What a helix-turn-helix protein asks of a nanobody: a set of questions and answers

The surface in play is a mostly greasy patch where two parts of the target meet: one face of its first helix, and the edge of a strand near its far end. The target is a helix-turn-helix protein, and the binder is a nanobody, a single antibody domain that reaches out with three loops, CDR1, CDR2 and CDR3. Every structure here is a computed model, and every outcome is a computer estimate drawn from predicted interfaces; nothing has been measured in the laboratory.

Target sequence: MNHVKRMLYGSLSQKYSNKEIADKLGMGVGTITKYFSRDGTPKNMTLETLYKLADMAGVVISFTFKDIPE
Starting design: QVQLQESGGGLVQPGGSLRLSCAASGDVQSIVAWGWYRQSPGKQRELVATIFKNGAILHVYSVKGRFTISRENAKNAWYLQMNSLKPEDTGVYYCHAETGSFRESWGQGTQVTVSS

The predicted pose of the binder on its target:
């Protein structure tokens, strides 16, 4: 799941600042930075937040029959 | 290190189809995400689609229902089937791989031009 989060952030950061992302999600800018830290362990986020990020990025997330996301 | 080579780009009329291929070599067992990005003139490189080892698949909304990403593990290859192509799909398409250590590898790019 950390790779999915990082790739979504890569797409979002092309269009939006961290402040804009934070404002859309109703959270602090520092929380956004921690979610997408390259050098640290990203904080867990809810599925609701993940789908909000995907929607903001204009990205559809789907899953195969084989696996549940880690 | 992982080395990537794209093929399958070209010139096609609107409504046409192309199939892009990416072949990987080197440390291919370390790959956990297999992707395609594109760059249109004057714009930044953007995600098109990616398959993750954990089963997640991402597509950008603009290609939903038109583009299909697939992976062939035995050949260390992945593909982008592009149908119903539009002029706005014109750009350089790059295959992309990410490893478990968050390192990335990119191909050199293949030109896709959708024009009358």
């Amino acid at each position: 799941m950390n790779h999915v989060k990082r790739m979504l952030y890569g797409s979002l950061s092309q269009k939006y600042s961290n402040k804009e992302i934070a404002d859309k999600l109703g959270m602090g800018v520092g929380t956004i930075t921690k979610y997408f830290s390259r050098d640290g362990t990203p904080k867990n986020m809810t599925l609701e937040t993940l789908y909000k990020l995907a929607d903001m990025a204009g990205v559809v997330i789907s899953f195969t029959f084989k696996d549940i996301p880690e | 290190q992982v080395q990537l080579q794209e093929s399958g780009g070209g010139l096609v009329q609107p409504g046409g189809s192309l199939r892009l291929s990416c072949a990987a070599s080197g440390d291919v067992q370390s790959i956990v995400a297999w992707g395609w990005y594109r760059q249109s003139p004057g714009k930044q490189r953007e995600l098109v689609a990616t398959i993750f080892k954990n089963g997640a698949i991402l597509h950008v909304y603009s290609v939903k229902g038109r583009f299909t990403i697939s992976r062939e593990n035995a050949k260390n290859a992945w593909y982008l089937q592009m149908n119903s192509l539009k002029p706005e799909d014109t750009g350089v398409y790059y295959c992309h791989a990410e490893t478990g250590s968050f390192r990335e590898s990119w191909g050199q790019g293949t030109q896709v031009t959708v024009s009358s």

Numbering runs straight along each chain, so it does not follow the usual antibody schemes. On the target, the helix offers H3, V4, M7 and L8, with R6 and Q14 nearby, and the strand offers V59 to T64. In the starting design, CDR2 does most of the covering. F52 sits against H3, V4 and M7, T50 against M7, and A56 against F63, while the backbones of I57 and H59 pair with those of S62 and V60. V32 in CDR1, and E98 and F102 in CDR3, gather around H3. Each design below is made from the current lead, which at first is the starting design.

Q: The first edit is L58M, in CDR2. L58 lies against the target's M7, V59 and I61, between helix and strand. What does a longer, more flexible hydrophobic side chain do here?

A: It is a better predicted binder, and L58M becomes part of the current lead. M58 now reaches V4 and L8 on the helix while keeping V59 and I61, and neighbouring H59 settles against V60. The binder's L47 loses its contact with M7. Methionine's length and flexibility probably help it fill the groove between the two elements.

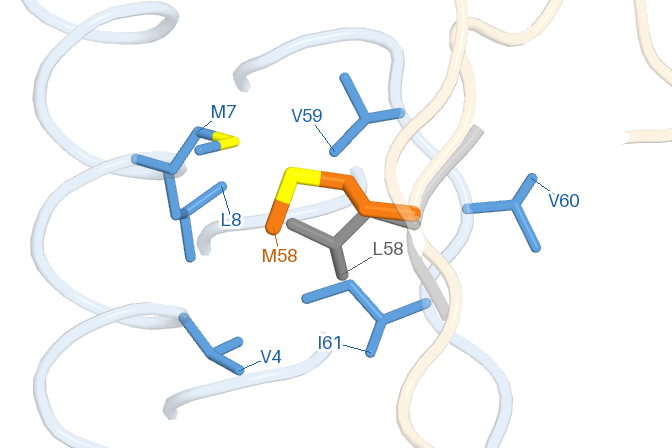
Close-up of L58M, with the old side chain in gray, the new one in orange and the target's V4, M7, L8, V59, V60 and I61 in blue. Each close-up shows one of several predicted models, with close polar atoms joined by dashes; the text counts only contacts that most of the models share.

Q: The next design is I57M/M58P. I57 pairs its backbone with that of S62, and M58 touches V4, L8, V59 and I61. How does the pair fare?

A: Predicted affinity falls sharply, and the current lead stays. The model gives no dependable placement for either new residue. Proline is rigid and has no backbone N–H to offer, which may suit a strand-pairing stretch badly, but the two edits came together and cannot be told apart.

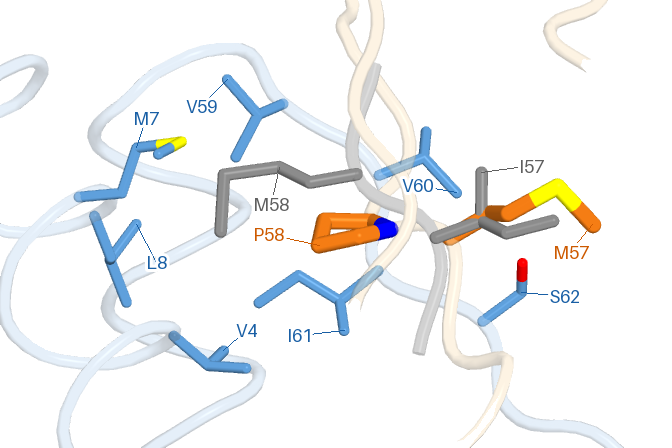
Close-up of I57M/M58P, laid onto the earlier design's pose, with the target's V4, M7, L8, V59, V60, I61 and S62.

Q: Now F52E/N54D, again in CDR2. F52 rests on H3, V4 and M7, and N54 only grazes M1, V4 and D67. What do two acidic side chains do?

A: The design is a far poorer predicted binder and is dropped. Neither new residue has a reliable position in the model. A charged side chain is likely to be costly where an aromatic ring was covering V4 and M7, and D54 may add repulsion near the target's D67.

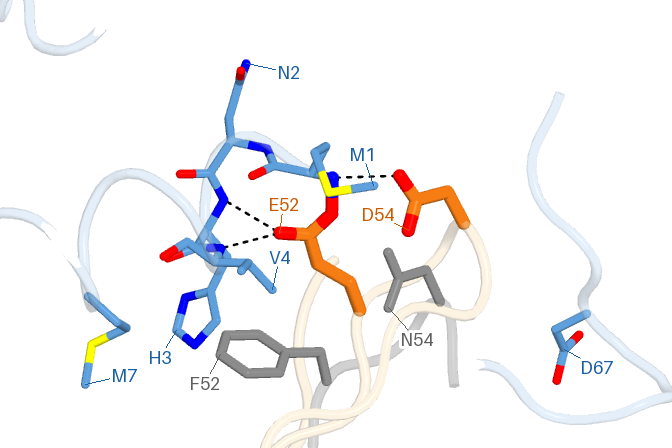
Close-up of F52E/N54D, with the target's M1, N2, H3, V4, M7 and D67.

Q: T50I is a single edit at the start of CDR2, where T50 touches M7. Does a larger, fully hydrophobic residue suit a methionine neighbour?

A: By the score it is much inferior, so T50 remains. I50 still touches M7, and the only listed loss is M58's contact with V59. That seems too little to account for so large a drop; the extra bulk may fit poorly, but the contacts do not show it.

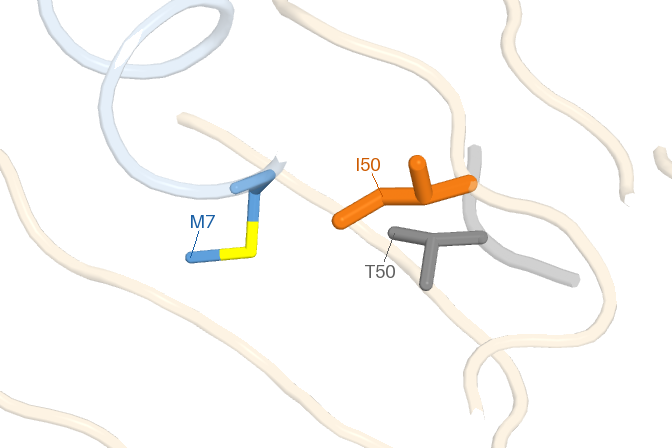
Close-up of T50I, with the target's M7.

Q: F52Y/G55P keeps an aromatic ring at position 52, where F52 covers H3, V4 and M7. G55 lightly brushes S62, F63, T64 and D67. What happens?

A: Predicted binding is much weaker, and the current lead is unchanged. Neither residue is placed with confidence. Proline's stiffness could disturb the loop, and tyrosine brings a polar hydroxyl to a greasy site; this design cannot say which matters more.

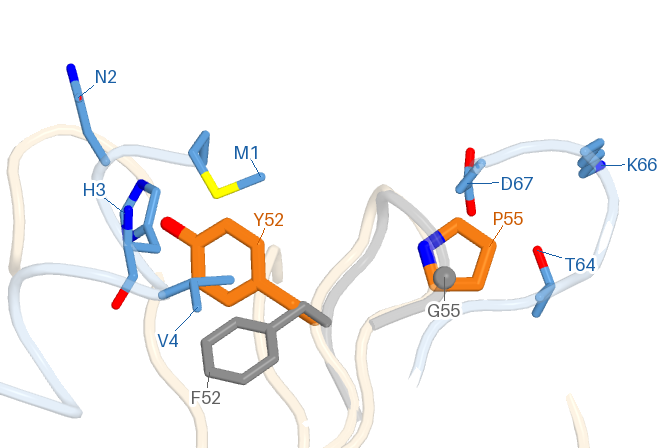
Close-up of F52Y/G55P, laid onto the earlier design's pose, with the target's M1, N2, H3, V4, T64, K66 and D67.

Q: F52Y/G55R repeats the tyrosine but puts a long, positively charged side chain at 55. The old residues and their contacts are the same as before. Does arginine change the picture?

A: This design too is predicted to weaken binding greatly, and it is set aside. Again the model is unsure where both residues go. Arginine is far bulkier than glycine and lies near the target's K66, a like charge, which may count against it.

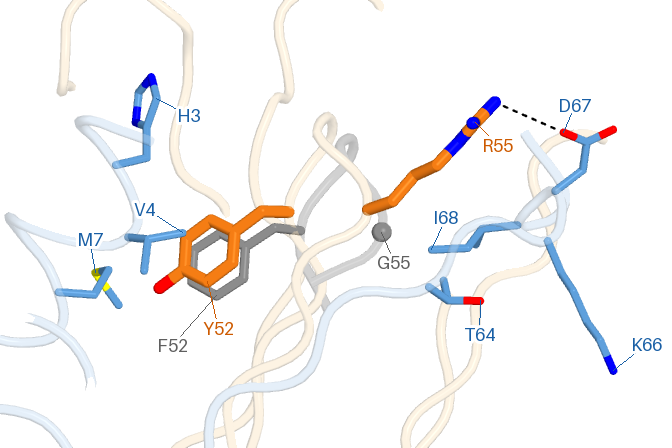
Close-up of F52Y/G55R, with the target's H3, V4, M7, T64, K66, D67 and I68.

Q: In F52Y/H59K, tyrosine meets a different partner. F52 has its usual three neighbours, while H59 pairs its backbone with V60's and also lies against V60. How does this one do?

A: Predicted affinity drops a long way, and the lead holds. Y52 keeps H3, V4 and M7, and K59 keeps the backbone pairing but no longer covers V60. Elsewhere, R45 loses its backbone hydrogen bond to Q14, T50 its contact with M7, and M58 its contact with V4. Polarity added at both positions may loosen the greasy packing, though neither edit can be blamed alone.

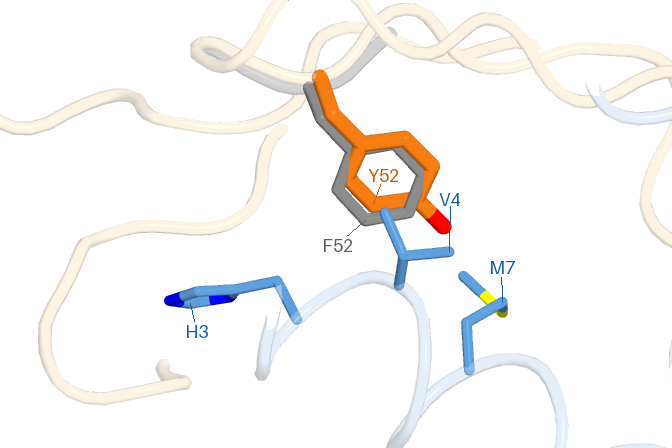
Close-up of F52Y, with the target's H3, V4 and M7.

Q: V32S/T50V trades a hydrophobic residue for a polar one in CDR1 and does the reverse in CDR2. V32 sits on H3, and T50 on M7. Do the two swaps balance?

A: They do not: this is a far poorer predicted binder, and neither edit is kept. Both new residues lack a trustworthy pose. Serine is smaller and more polar than valine, so it probably covers H3 less well, but the share owed to each edit is unknown.

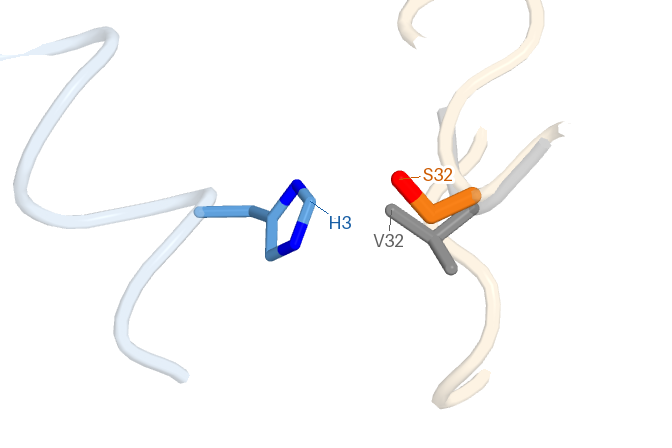
Close-up of V32S, with the target's H3.

Q: A56V/G100K adds a little bulk in CDR2 and a long, charged side chain in CDR3. A56 touches F63, and G100 merely skims H3. What is the result?

A: The design is superior by the score, and both edits join the current lead. V56 reaches V4 as well as F63, and the backbone of K100 makes a hydrogen bond to H3. G55 also gains backbone hydrogen bonding with T64. Valine's larger hydrophobic surface plausibly helps, but the gain belongs to the pair.

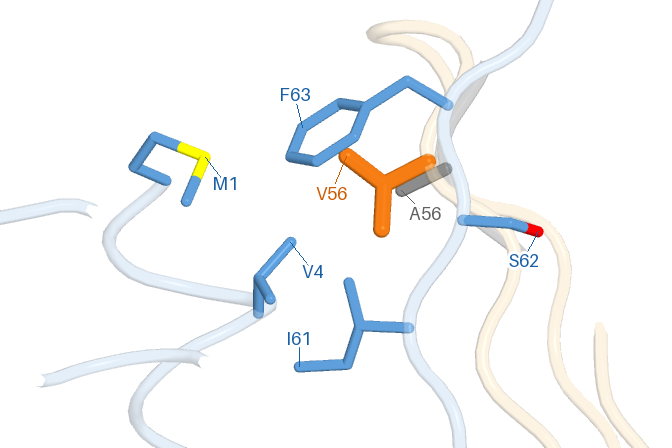
Close-up of A56V, with the target's M1, V4, I61, S62 and F63.

Q: I57F is a lone edit at a residue whose backbone pairs with S62's. Does a large aromatic side chain disturb that?

A: Hardly at all: the score is about level, and the current lead keeps I57. F57 holds the pairing with S62, and L47 picks up a contact with V59. Since the link to S62 runs through the backbone, the side chain probably has some freedom here.

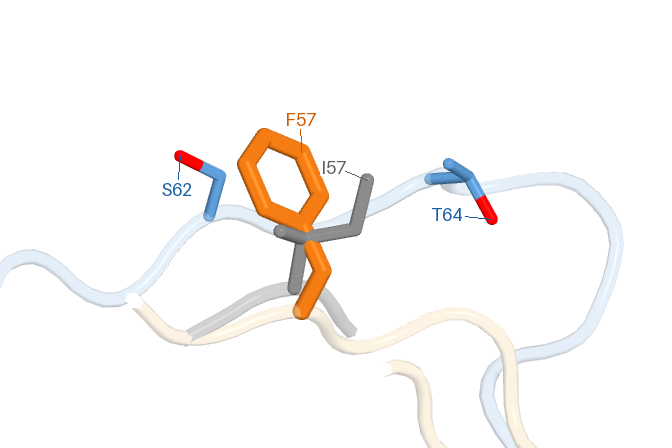
Close-up of I57F, with the target's S62 and T64.

Q: F52Q tests position 52 by itself. F52 still covers H3, V4 and M7. Can a polar side chain of fair length stand in?

A: It is predicted to weaken binding severely, and F52 stays. Q52 touches only V4. M58 loses L8, and E98 and K100 lose their hydrogen bonds to H3, while Y61 gains a hydrogen bond to the target's D55 and contacts with G58 and V59. Glutamine is polar and lacks the ring, which likely leaves the greasy helix face poorly covered.

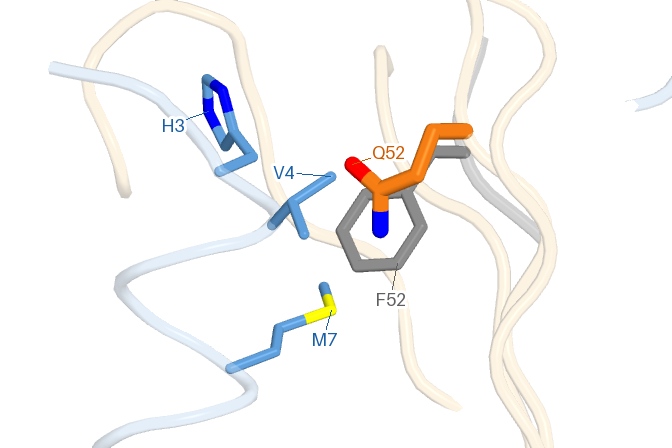
Close-up of F52Q, with the target's H3, V4 and M7.

Q: T50E/I57N makes two CDR2 positions more polar. T50 sits against M7, and I57 pairs its backbone with S62's. Do new polar contacts pay?

A: Predicted affinity falls steeply, so the lead is untouched. N57 keeps the pairing and adds a hydrogen bond to T64, and Y61 gains contacts with D55, G58 and V59. Yet E50 only grazes M7, and G55 and K100 each lose a backbone hydrogen bond. A negative charge beside methionine is a likely cost, though the edits are not separated.

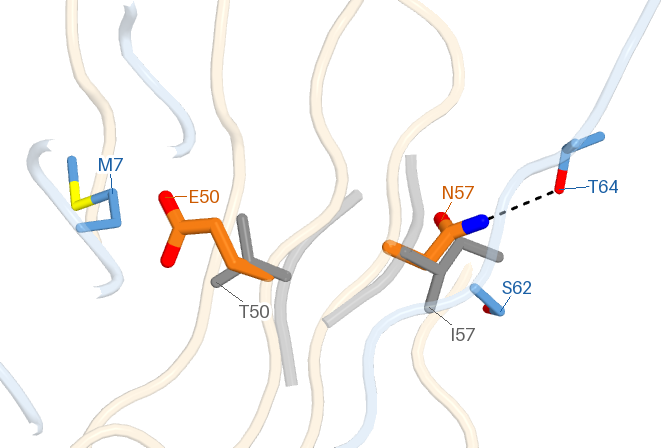
Close-up of T50E/I57N, with the target's M7, S62 and T64.

Q: T99D/F102Y moves to CDR3. T99 lightly meets H3, and F102 rests on N2, H3 and R6. What do an acid and a hydroxyl do here?

A: Very little: predicted binding is about as strong as before, and the lead does not change. D99 still just brushes H3, and Y102 keeps all three neighbours, though K100 loses its hydrogen bond to H3. Tyrosine preserves the aromatic ring, which may be why the contacts survive.

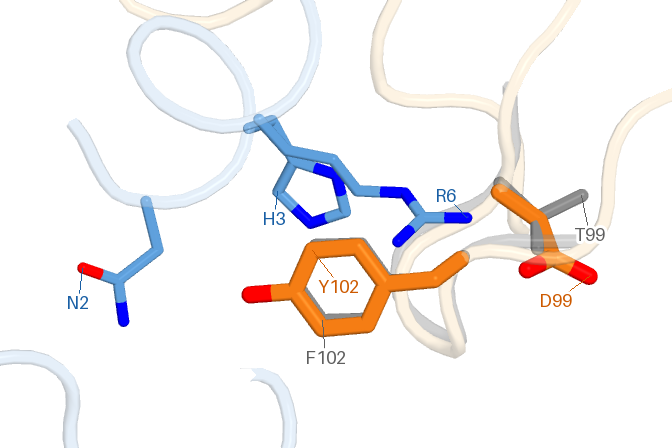
Close-up of T99D/F102Y, with the target's N2, H3 and R6.

Q: S101D places a negative charge in CDR3, at a residue with no lasting contact with the target. Does it matter?

A: The score scarcely moves, and S101 is retained. D101 makes no lasting contact either. The binder's E104 gains a salt bridge with the target's R6, but no clear benefit follows, and the contacts do not explain why.

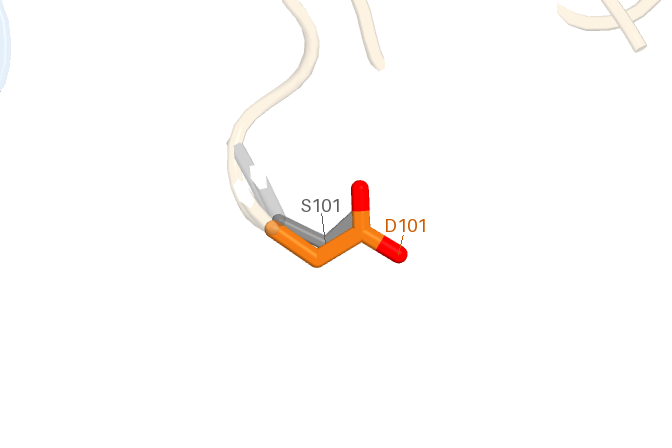
Close-up of S101D, where no target residue is near enough to be drawn.

Q: F52D/E98R changes the charge in two loops. F52 covers H3, V4 and M7; E98 hydrogen-bonds to H3 and lies against it. How does the design rank?

A: It is inferior by a wide margin, and both original residues stay. Neither replacement settles into a clear position. Aspartate is small and charged where a greasy ring sat, which is probably unfavourable; what arginine contributes cannot be isolated.

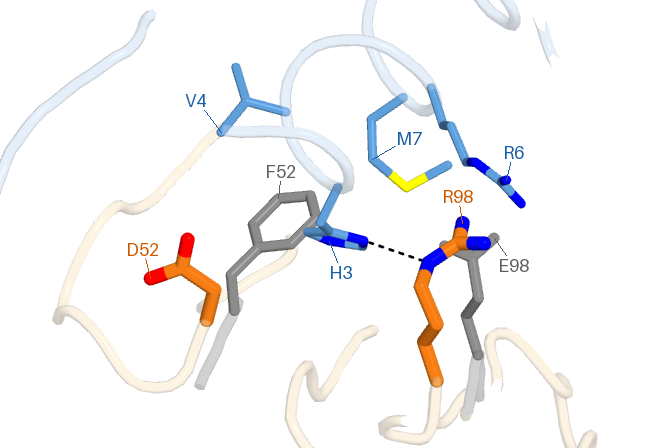
Close-up of F52D/E98R, with the target's H3, V4, R6 and M7.

Q: F52L/G55Q keeps position 52 hydrophobic but removes the ring. F52 has its three helix neighbours, and G55 bonds through its backbone to T64. Is greasiness enough?

A: Not in this pairing: predicted binding is far weaker, and the lead stands. L52 keeps H3 and V4 but loses M7. Q55 touches T64 without the former backbone bonds, V56 loses V4, and K100 its bond to H3, though E98 gains M7. Leucine's smaller, non-aromatic side chain may cover less, but Q55 shares the doubt.

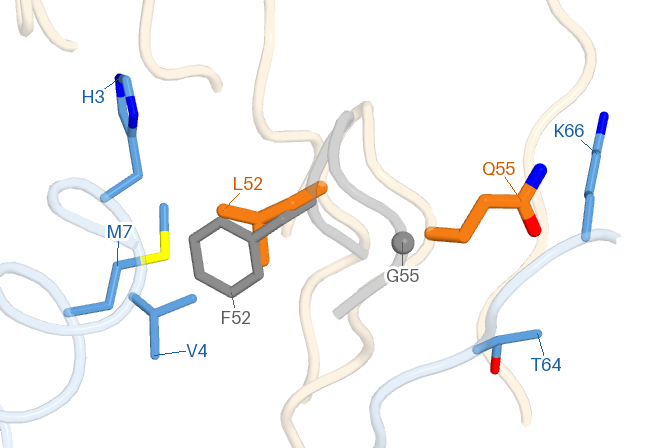
Close-up of F52L/G55Q, with the target's H3, V4, M7, T64 and K66.

Q: H59M/E98V puts hydrophobic residues in two loops. H59 pairs its backbone with V60's and lies against V60, while E98 hydrogen-bonds to H3 and covers it. What is gained or lost?

A: It is a better predicted binder, and both edits enter the current lead. M59 keeps the backbone pairing, V98 lightly touches H3 and M7, and the backbone of T99 now hydrogen-bonds to H3. Less polar side chains may suit this greasy surface, but the listed contacts explain the gain only in part, and it cannot be divided between the edits.

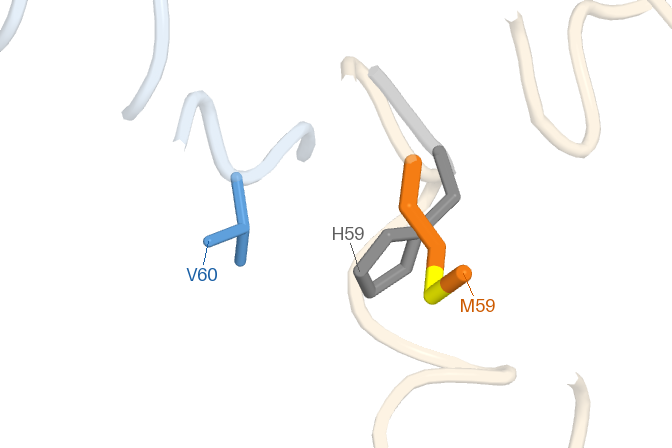
Close-up of H59M, with the target's V60.

Q: T50D/T99Q returns to two threonines. T50 touches M7, and T99 makes a backbone hydrogen bond to H3. Can either be replaced so?

A: Together they give a poorer predicted binder, and both threonines remain. Q99 keeps the bond to H3 and V98 gains M7, but D50 scarcely meets M7. A charge next to methionine is the likelier problem, though the edits were not tried apart.

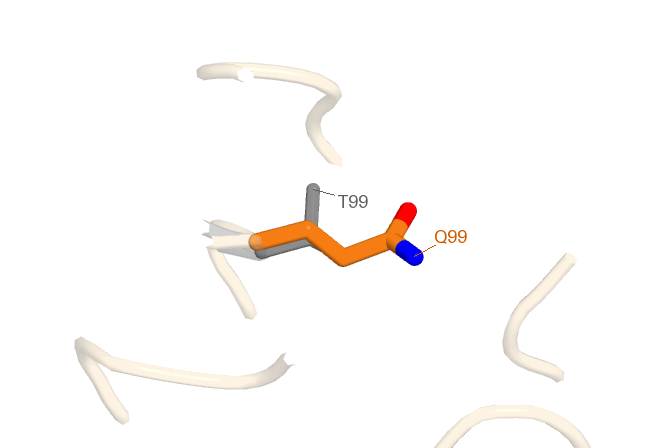
Close-up of T99Q, where no target residue is near enough to be drawn.

Q: K100L swaps a charged CDR3 residue for a hydrophobic one. In the current lead, K100 only grazes H3. Does the charge matter?

A: Apparently not much: the score is practically the same, and K100 is kept. L100 makes a backbone hydrogen bond to H3, a contact that does not depend directly on side-chain charge.

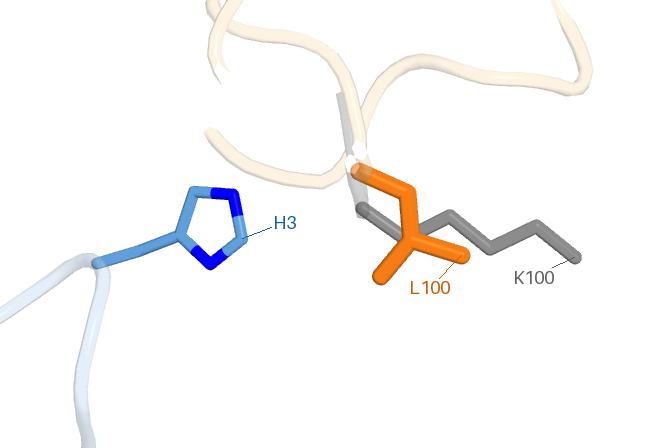
Close-up of K100L, with the target's H3.

The best design overall is therefore the one that carries L58M, A56V, G100K, H59M and E98V. It is a far better predicted binder than the starting design, although the model of its interface is only moderately confident.

Final design: QVQLQESGGGLVQPGGSLRLSCAASGDVQSIVAWGWYRQSPGKQRELVATIFKNGVIMMVYSVKGRFTISRENAKNAWYLQMNSLKPEDTGVYYCHAVTKSFRESWGQGTQVTVSS

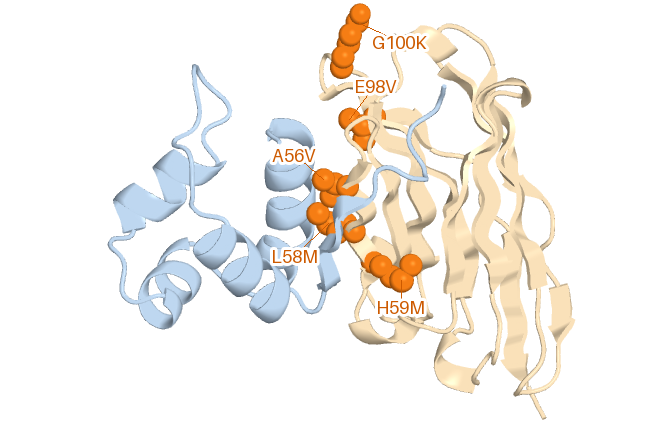
The whole final complex, with the target in pale blue, the binder in pale orange and the side chains that differ from the start as orange spheres.

What, then, do the predictions favor against this target? Above all, phenylalanine at 52, against H3, V4 and M7. Glutamine alone fails badly there, and glutamate, aspartate, tyrosine and leucine all do so in company with other edits. At 50, beside M7, they favor threonine: isoleucine alone is much worse, and valine, glutamate and aspartate also lose ground in pairs. At 58, between helix and strand, a long, flexible methionine beats leucine, while proline looks risky.

Along the strand edge, the backbones of 55, 57 and 59 do the pairing. Position 57 accepts phenylalanine as readily as isoleucine. Glycine is the safe choice at 55, though its replacements were tried only alongside changes at 52. Valine at 56 and methionine at 59 belong to improved designs, each with a partner edit that shares the credit.

Around H3, the predictions favor keeping valine at 32 and an aromatic residue at 102, where tyrosine seems to serve as well as phenylalanine. Valine at 98 came in with methionine at 59, and position 100 takes lysine or leucine alike. What to avoid, above all, is charge or polarity pressed against V4 and M7, and any reliance on a single new polar contact to make up for lost greasy cover.